# Minibinder design against CymR

The target is the bacterial HTH-type transcriptional regulator CymR.

Target sequence: MRLSRKSDYALRALVTLAEQPGRTISIRELAEVNDVPRRFLEHIMLEMKSKGIVRSIPGRIGGFELAMPPEQVTMGRIVRLFDEMLAPIPCVSGTHYEPCTQENRCRFRRVLLDIRNYTARRMEEASLATLIAMQPVAKKEVFGEYLEGAGI

Starting binder sequence: GLEEKLDKLVEEFMEEYPGYQEDAMEVGYWAIKDAIGDEEPPEKDIPKVIEEIKKEFHKRMEKRKKKLEKNQ

Predicted starting complex, target first:
């Protein structure tokens, strides 16, 4: 399970917009701040516009702004927009289901289903409003001594 | 202009890799950004820069494709 480039870049842009409410931000600024190629981000923003998540303001001083309240734009909504599988394996995916010959006897599928459910819940709870209130993750939280043996 | 020409180039890249069109688009635009940076090259250099972009795109995209096929 890994976020697509589109989901990653979309979320970067959306967080930038949510952090500056009421401001229309140009595609050039969104791309520079978030380290994304401008034209690729433009395609991403247009997909989100087609779904009512952002709107564009035409003109020289135009750009993009949120078209929904930040509380209603979740990480889960963005991942679904770009057709991402959130499940760790297809046999527990509701959107990218692939049958497995072992489904009626597989005991570890329960663990993978629980992981899928937790992931889906956390992604849906993570609105832009929630995200902008979070602190960045410190390097030691990812590579800390107590996590060294985890192997993930 | 040059931007339109480069957008058409990326469209060609995407057509070249069916089944990997989104990856090809991203890789293509990164190759362009890395080759051109912030300033448009002199007009006399544009054909050479486009060839450099194509070469870099194919190198990166073949590596990306192999990595994606391993992770299936």
């Amino acid at each position: 399970m890994r976020l697509s480039r589109k989901s990653d870049y979309a979320l970067r842009a959306l967080v930038t917009l949510a952090e500056q409410p009421g401001r229309t931000i140009s595609i050039r600024e969104l791309a520079e701040v978030n380290d994304v190629p401008r034209r690729f981000l433009e395609h991403i923003m247009l997909e989100m516009k087609s779904k009512g998540i952002v709107r564009s303001i035409p003109g020289r001083i135009g750009g993009f702004e949120l078209a929904m309240p930040p509380e209603q734009v979740t990480m889960g909504r963005i991942v679904r927009l770009f057709d991402e599988m959130l499940a760790p394996i297809p046999c527990v995916s509701g959107t990218h289901y692939e049958p497995c010959t072992q489904e009626n006897r597989c005991r570890f599928r329960r663990v993978l289903l629980d992981i899928r459910n937790y992931t889906a819940r956390r992604m849906e709870e993570a609105s832009l409003a929630t995200l902008i209130a979070m602190q960045p993750v410190a390097k030691k939280e990812v590579f800390g001594e107590y996590l060294e043996g985890a192997g993930i | 202009g040059l931007e339109e020409k480069l957008d058409k180039l990326v469209e060609e890249f995407m057509e070249e890799y069916p089944g990997y069109q989104e990856d090809a688009m991203e890789v293509g635009y990164w190759a362009i950004k890395d080759a051109i940076g912030d300033e448009e090259p002199p007009e006399k250099d544009i054909p050479k820069v486009i060839e450099e972009i194509k070469k870099e795109f194919h190198k990166r995209m073949e590596k990306r494709k192999k990595k994606l096929e391993k992770n299936q």

Nothing here has been measured at the bench: all structures and effects on binding are a model's predictions.

## K33F

The first mutant puts phenylalanine in place of K33 in binder helix 2. The template, meaning the best design so far, is the starting sequence, which the model cannot place reliably on CymR, so K33 has no assignable partners. The mutant ranks worse. Its placement is also uncertain, and no contact explains the drop.

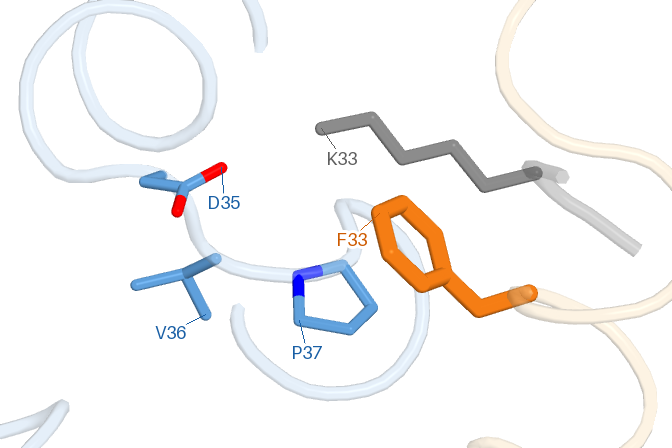
K33F with target D35, V36 and P37, showing the old side chain in gray, the new in orange and target residues in blue. The close-ups each come from a single predicted structure, whose polar contacts are dashed; a bond that most other predictions lack is treated as absent in the text.

## E26R

This replacement reverses the charge of E26 in helix 2, whose partners are unknown. Predicted binding is reduced. The binder still has no settled position, so the arginine cannot be tied to a particular repulsion.

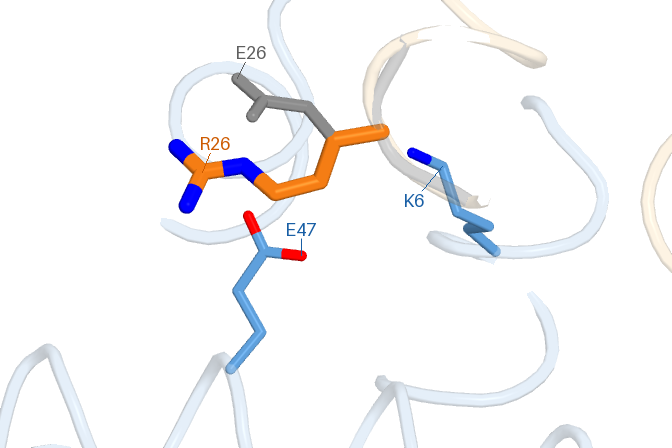
E26R with target K6 and E47, the old binder overlaid on the new pose.

## D7Y/M25H

D7 in helix 1 becomes tyrosine and M25 in helix 2 becomes histidine; neither has defined contacts beforehand. The pair ranks worse. The complex stays uncertain, and the two effects cannot be separated.

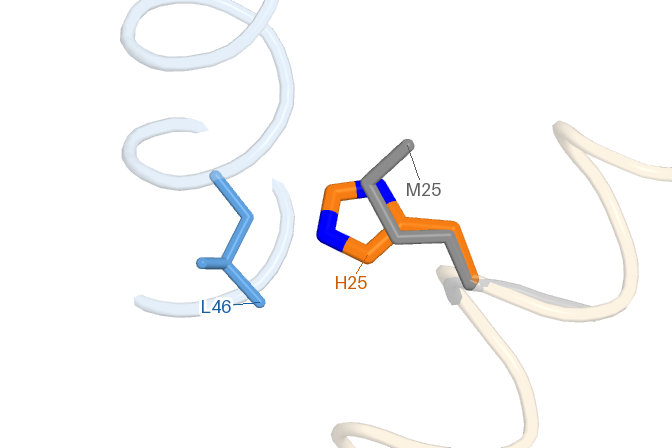
M25H with target L46, the old binder overlaid on the new pose.

## W30F/H58K

W30 in helix 2 shrinks to phenylalanine, and H58 in helix 3 becomes lysine. What either touches in the template is unclear. Predicted binding falls, with no dependable interface to suggest why.

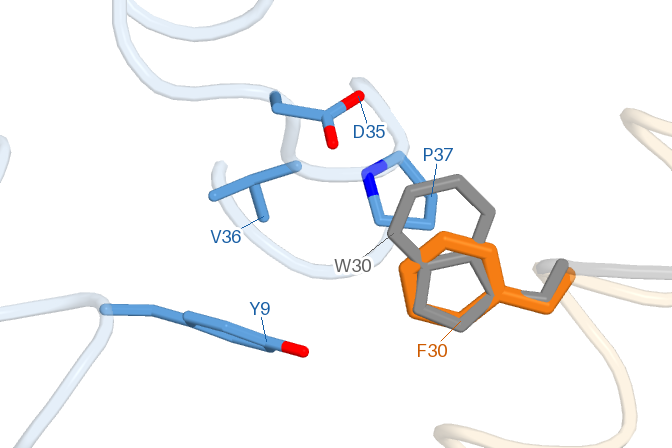
W30F with target Y9, D35, V36 and P37.

## M25Y/E26I

The neighbours M25 and E26, both without established partners, take an aromatic and a branched hydrophobic side chain. This mutant ranks below the template, and its docking remains unresolved.

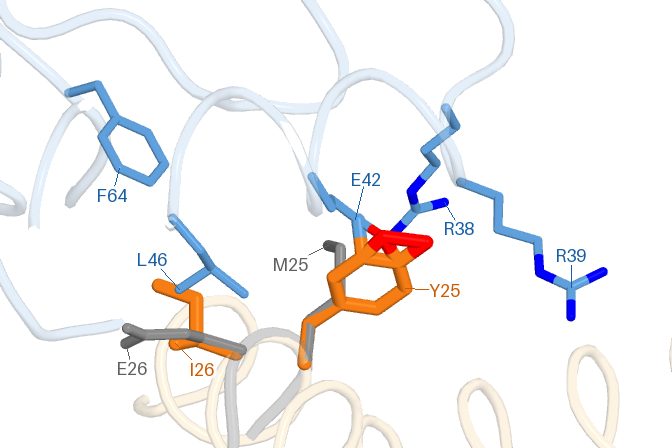
M25Y/E26I with target R38, R39, E42, L46 and F64, the old binder overlaid on the new pose.

## E22W/W30R

Helix 2 gains a tryptophan at 22 and trades the one at 30 for arginine. Neither original residue has trustworthy contacts. The result is reduced predicted binding, again without a structure firm enough to interpret.

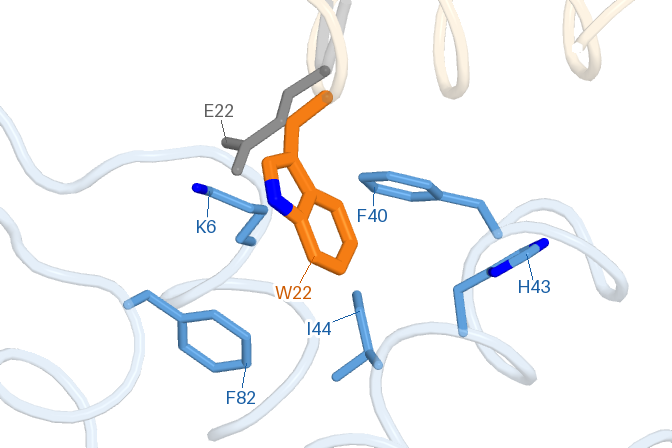
E22W with target K6, F40, H43, I44 and F82.

## E22Q/M25H

E22 becomes its neutral amide and M25 becomes histidine, at sites whose partners are still undefined. The combination ranks worse and gives the binder no clear place on the target.

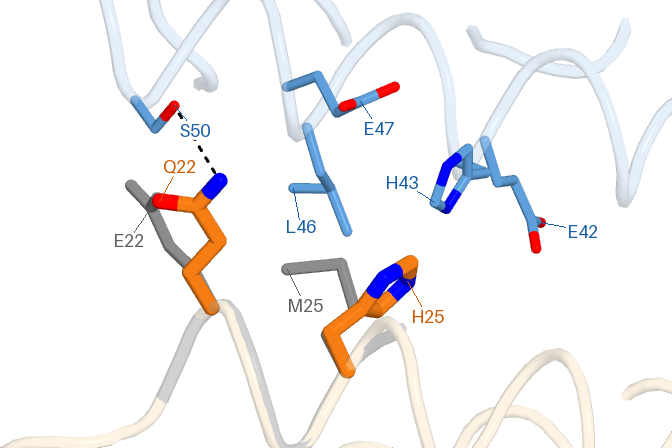
E22Q/M25H with target E42, H43, L46, E47 and S50, the old binder overlaid on the new pose.

## Y29E/W30F

Two adjacent aromatics in helix 2, neither with assignable contacts, become glutamate and phenylalanine. Predicted binding is reduced. The modelled complex is too doubtful to supply a reason, and the starting sequence remains the template.

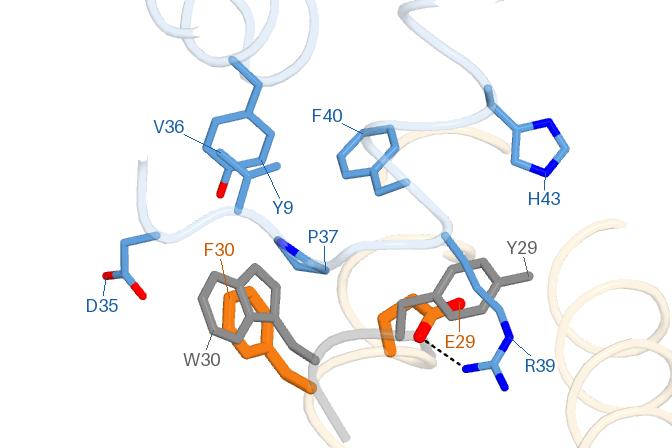
Y29E/W30F with target Y9, D35, V36, P37, R39, F40 and H43.

## E22D/E26D

E22 and E26, one helical turn apart and without defined partners, each lose a methylene but keep their charge. The mutant ranks far better and becomes the template.

The binder now has a well-defined position. Its D22 lies against target S4 and R5 and hydrogen-bonds to the backbone of R5 and K6. Binder D26 forms a salt bridge with target R5, hydrogen-bonds to Y9 and touches F40. Since charge is unchanged, geometry is the likely cause: aspartate holds its carboxylate closer to the helix and has less flexibility to lose on binding. Neither replacement can be credited alone.

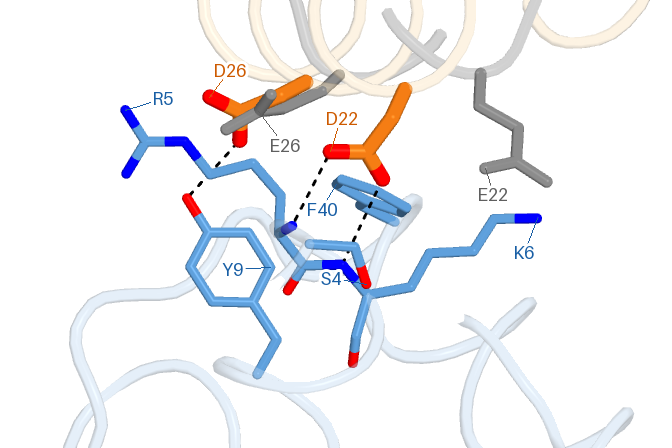
E22D/E26D with target S4, R5, K6, Y9 and F40.

## W30Y/I32Y

Both residues become tyrosine. In the template, W30 hydrogen-bonds to target Y9 and covers D35, V36 and P37, while binder I32 touches target R39. Predicted binding drops sharply, and the model can no longer place the binder reliably. Tyrosine may fail to reproduce the indole's broad surface and hydrogen-bond geometry, though added bulk at 32 could also be responsible.

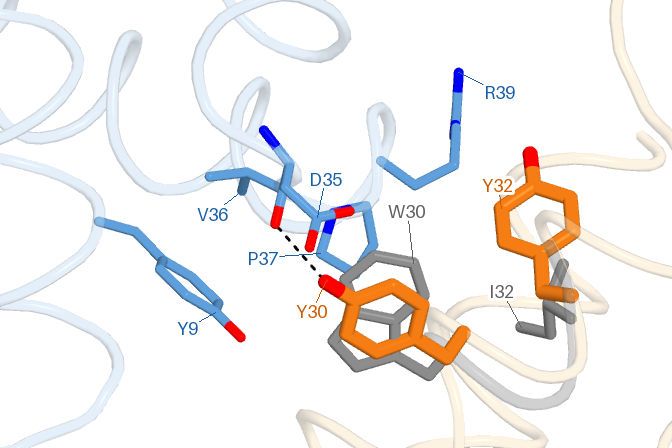
W30Y/I32Y with target Y9, D35, V36, P37 and R39.

## D22Q/Y29V

Glutamine replaces D22, which bonds to the target backbone at R5 and K6. Valine replaces Y29, which rests against target P37, R39, F40 and H43 and hydrogen-bonds to H43. This mutant ranks far worse. Its docking becomes uncertain, plausibly because a longer, neutral residue suits the backbone site poorly, because valine cannot fill the ring's space, or both.

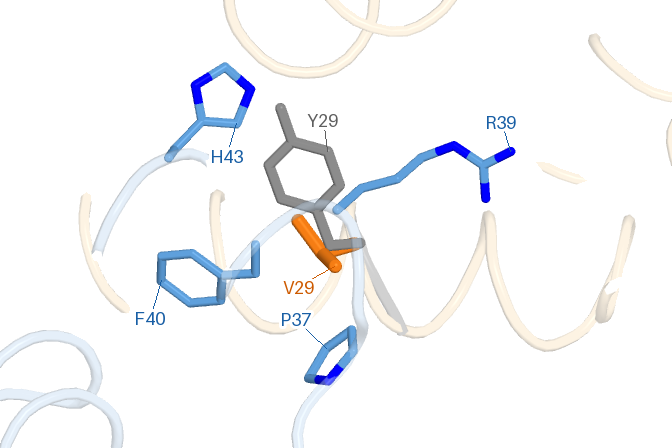
Y29V with target P37, R39, F40 and H43, the mutant overlaid on the template's pose.

## M25E/E39N

M25, which contacts target K6, F40 and H43, becomes glutamate. Binder loop residue E39, which only grazes target R39, becomes asparagine. Predicted binding is improved, and both replacements join the template.

E25 forms a salt bridge with target K6 and still touches F40, whereas binder N39 has no persistent partner. Target R39 gains a salt bridge to binder D7 while losing its contacts with binder L6, I32 and the G37 backbone. Pairing an acid with K6 is a plausible source of the gain, but the rearrangement around R39 may also contribute.

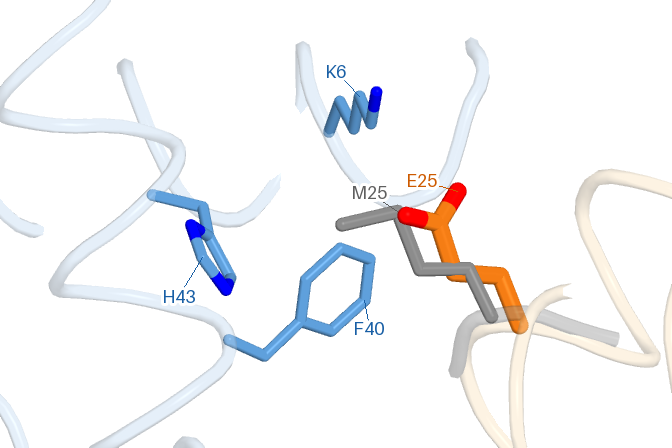
M25E with target K6, F40 and H43.

## D7M

Methionine replaces D7, which pairs with target R39 and both touches and hydrogen-bonds to H43. The mutant ranks far below the template. No reliable binding position remains, suggesting that these polar contacts help anchor helix 1 and that a hydrophobic chain cannot substitute.

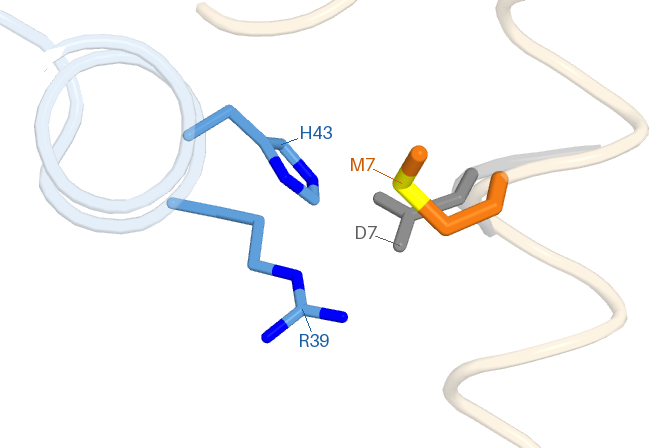
D7M with target R39 and H43, the mutant overlaid on the template's pose.

## Y29E/D38E

Both residues become glutamate. Y29 sits against target P37, R39 and F40 and hydrogen-bonds to H43; binder loop residue D38 forms salt bridges with target R28 and R38. Predicted binding is greatly reduced.

E29 only brushes target R5, binder E38 now meets target K6 and F40, and binder E3 loses its salt bridge with target R38. Such different partners indicate a shifted binder. Loss of the aromatic ring is a likely cause, consistent with the earlier mutants at 29, although none changes that position alone.

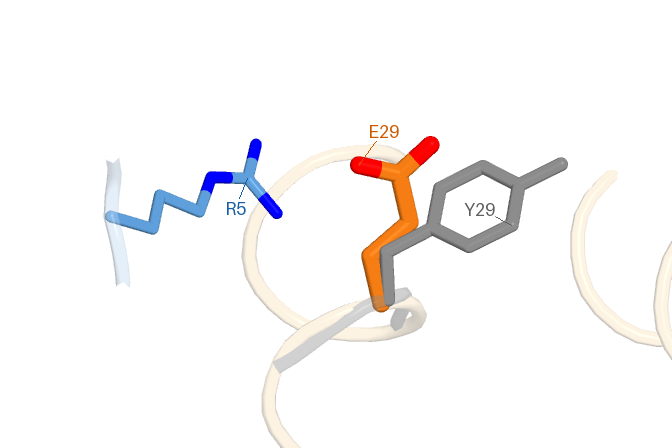
Y29E with target R5, the old binder overlaid on the new pose.

## D26F/R64K

Phenylalanine replaces D26, the partner of target R5 and Y9. Lysine replaces R64 in binder helix 3, whose positive charge sits near that of target R5. The pair ranks far worse.

F26 still touches R5 and Y9 but makes neither the salt bridge nor the hydrogen bond, and binder D23 loses a salt bridge with target R2. K64 leaves the like charges close together, so the lost polar contacts are the likelier explanation.

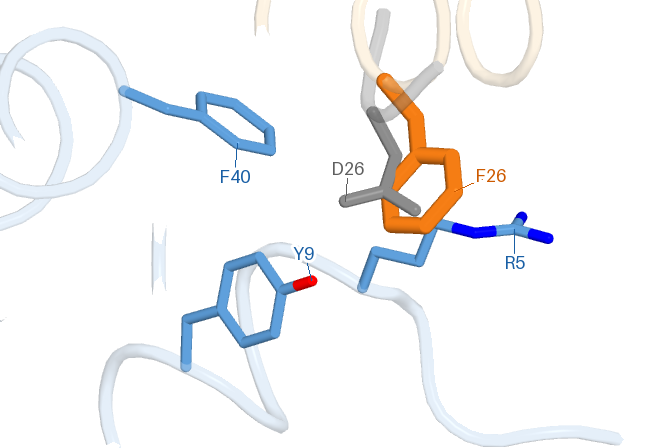
D26F with target R5, Y9 and F40.

## E25H

Histidine replaces E25, which pairs with target K6 and leans on F40. Predicted binding falls steeply, and the binder's placement becomes doubtful. Losing the salt bridge probably matters, but methionine supported a defined interface without it. Histidine's rigid, polar ring may therefore also fit poorly where the two flexible chains lie against F40.

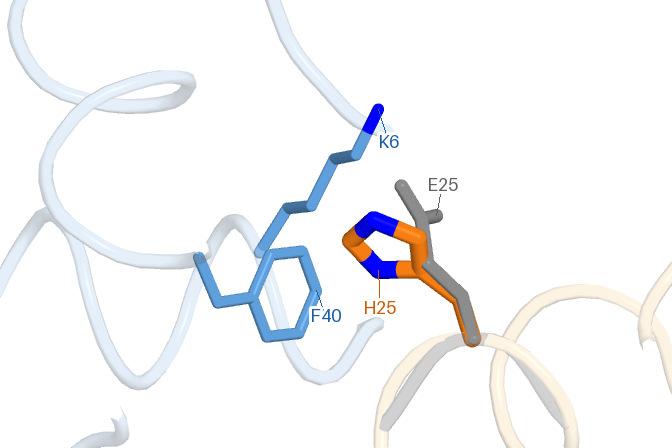
E25H with target K6 and F40, the mutant overlaid on the template's pose.

## I36E

I36 in helix 2 has no lasting contact with the target and becomes glutamate. This mutant ranks better and is carried forward.

E36 forms a salt bridge with target R39, and binder L6 regains contact with that arginine. Binder E3 meanwhile loses its salt bridges with target R38 and R39. The new arrangement apparently outweighs that loss, perhaps because it holds R39 with both a charge partner and a hydrophobic neighbour.

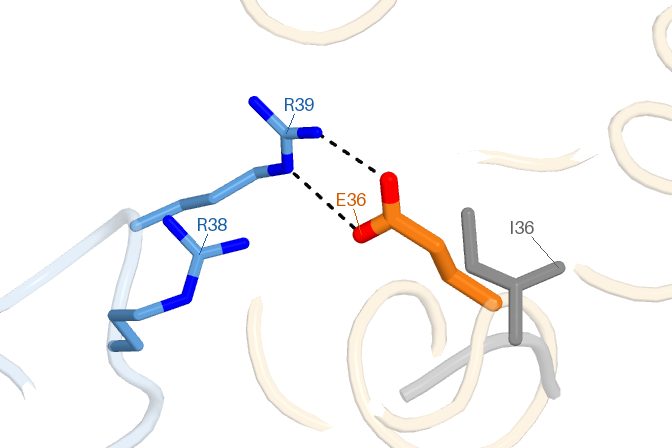
I36E with target R38 and R39.

## The final design

The best design is E22D/M25E/E26D/I36E/E39N. It ranks far better than the start, and its interface is predicted with confidence.

Final sequence: GLEEKLDKLVEEFMEEYPGYQDDAEDVGYWAIKDAEGDNEPPEKDIPKVIEEIKKEFHKRMEKRKKKLEKNQ

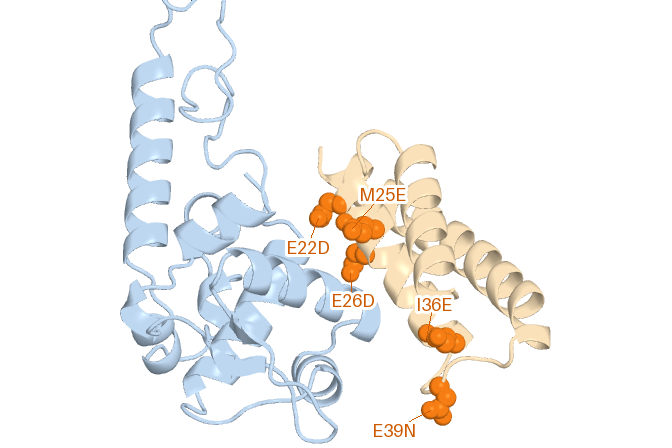
The final complex, with the target pale blue, the binder pale orange and side chains that differ from the start as orange spheres.

## What CymR wants from a binder

The predictions favor a helix that offers acids to the target's basic residues and aromatics to the surface around target P37. They prefer the aspartate pair at binder 22 and 26 to the glutamate pair, with D22 meeting the backbone of target R5 and D26 bonding to target R5 and Y9. Glutamates suit binder 25 and 36, reaching target K6 and R39 respectively. Binder Y29 spans target P37, R39, F40 and H43, while binder W30 covers target D35 to P37 and hydrogen-bonds to Y9. From binder helix 1, L6 supports target R39 and D7 hydrogen-bonds to target H43.

The predictions disfavor methionine at binder 7 and histidine at 25, each tested alone. Paired replacements also argue against removing the acids at 22 and 26 or exchanging Y29 or W30, even for another aromatic at 30. On this positively charged surface, predicted binding appears to depend on the reach and placement of each acid as well as its charge.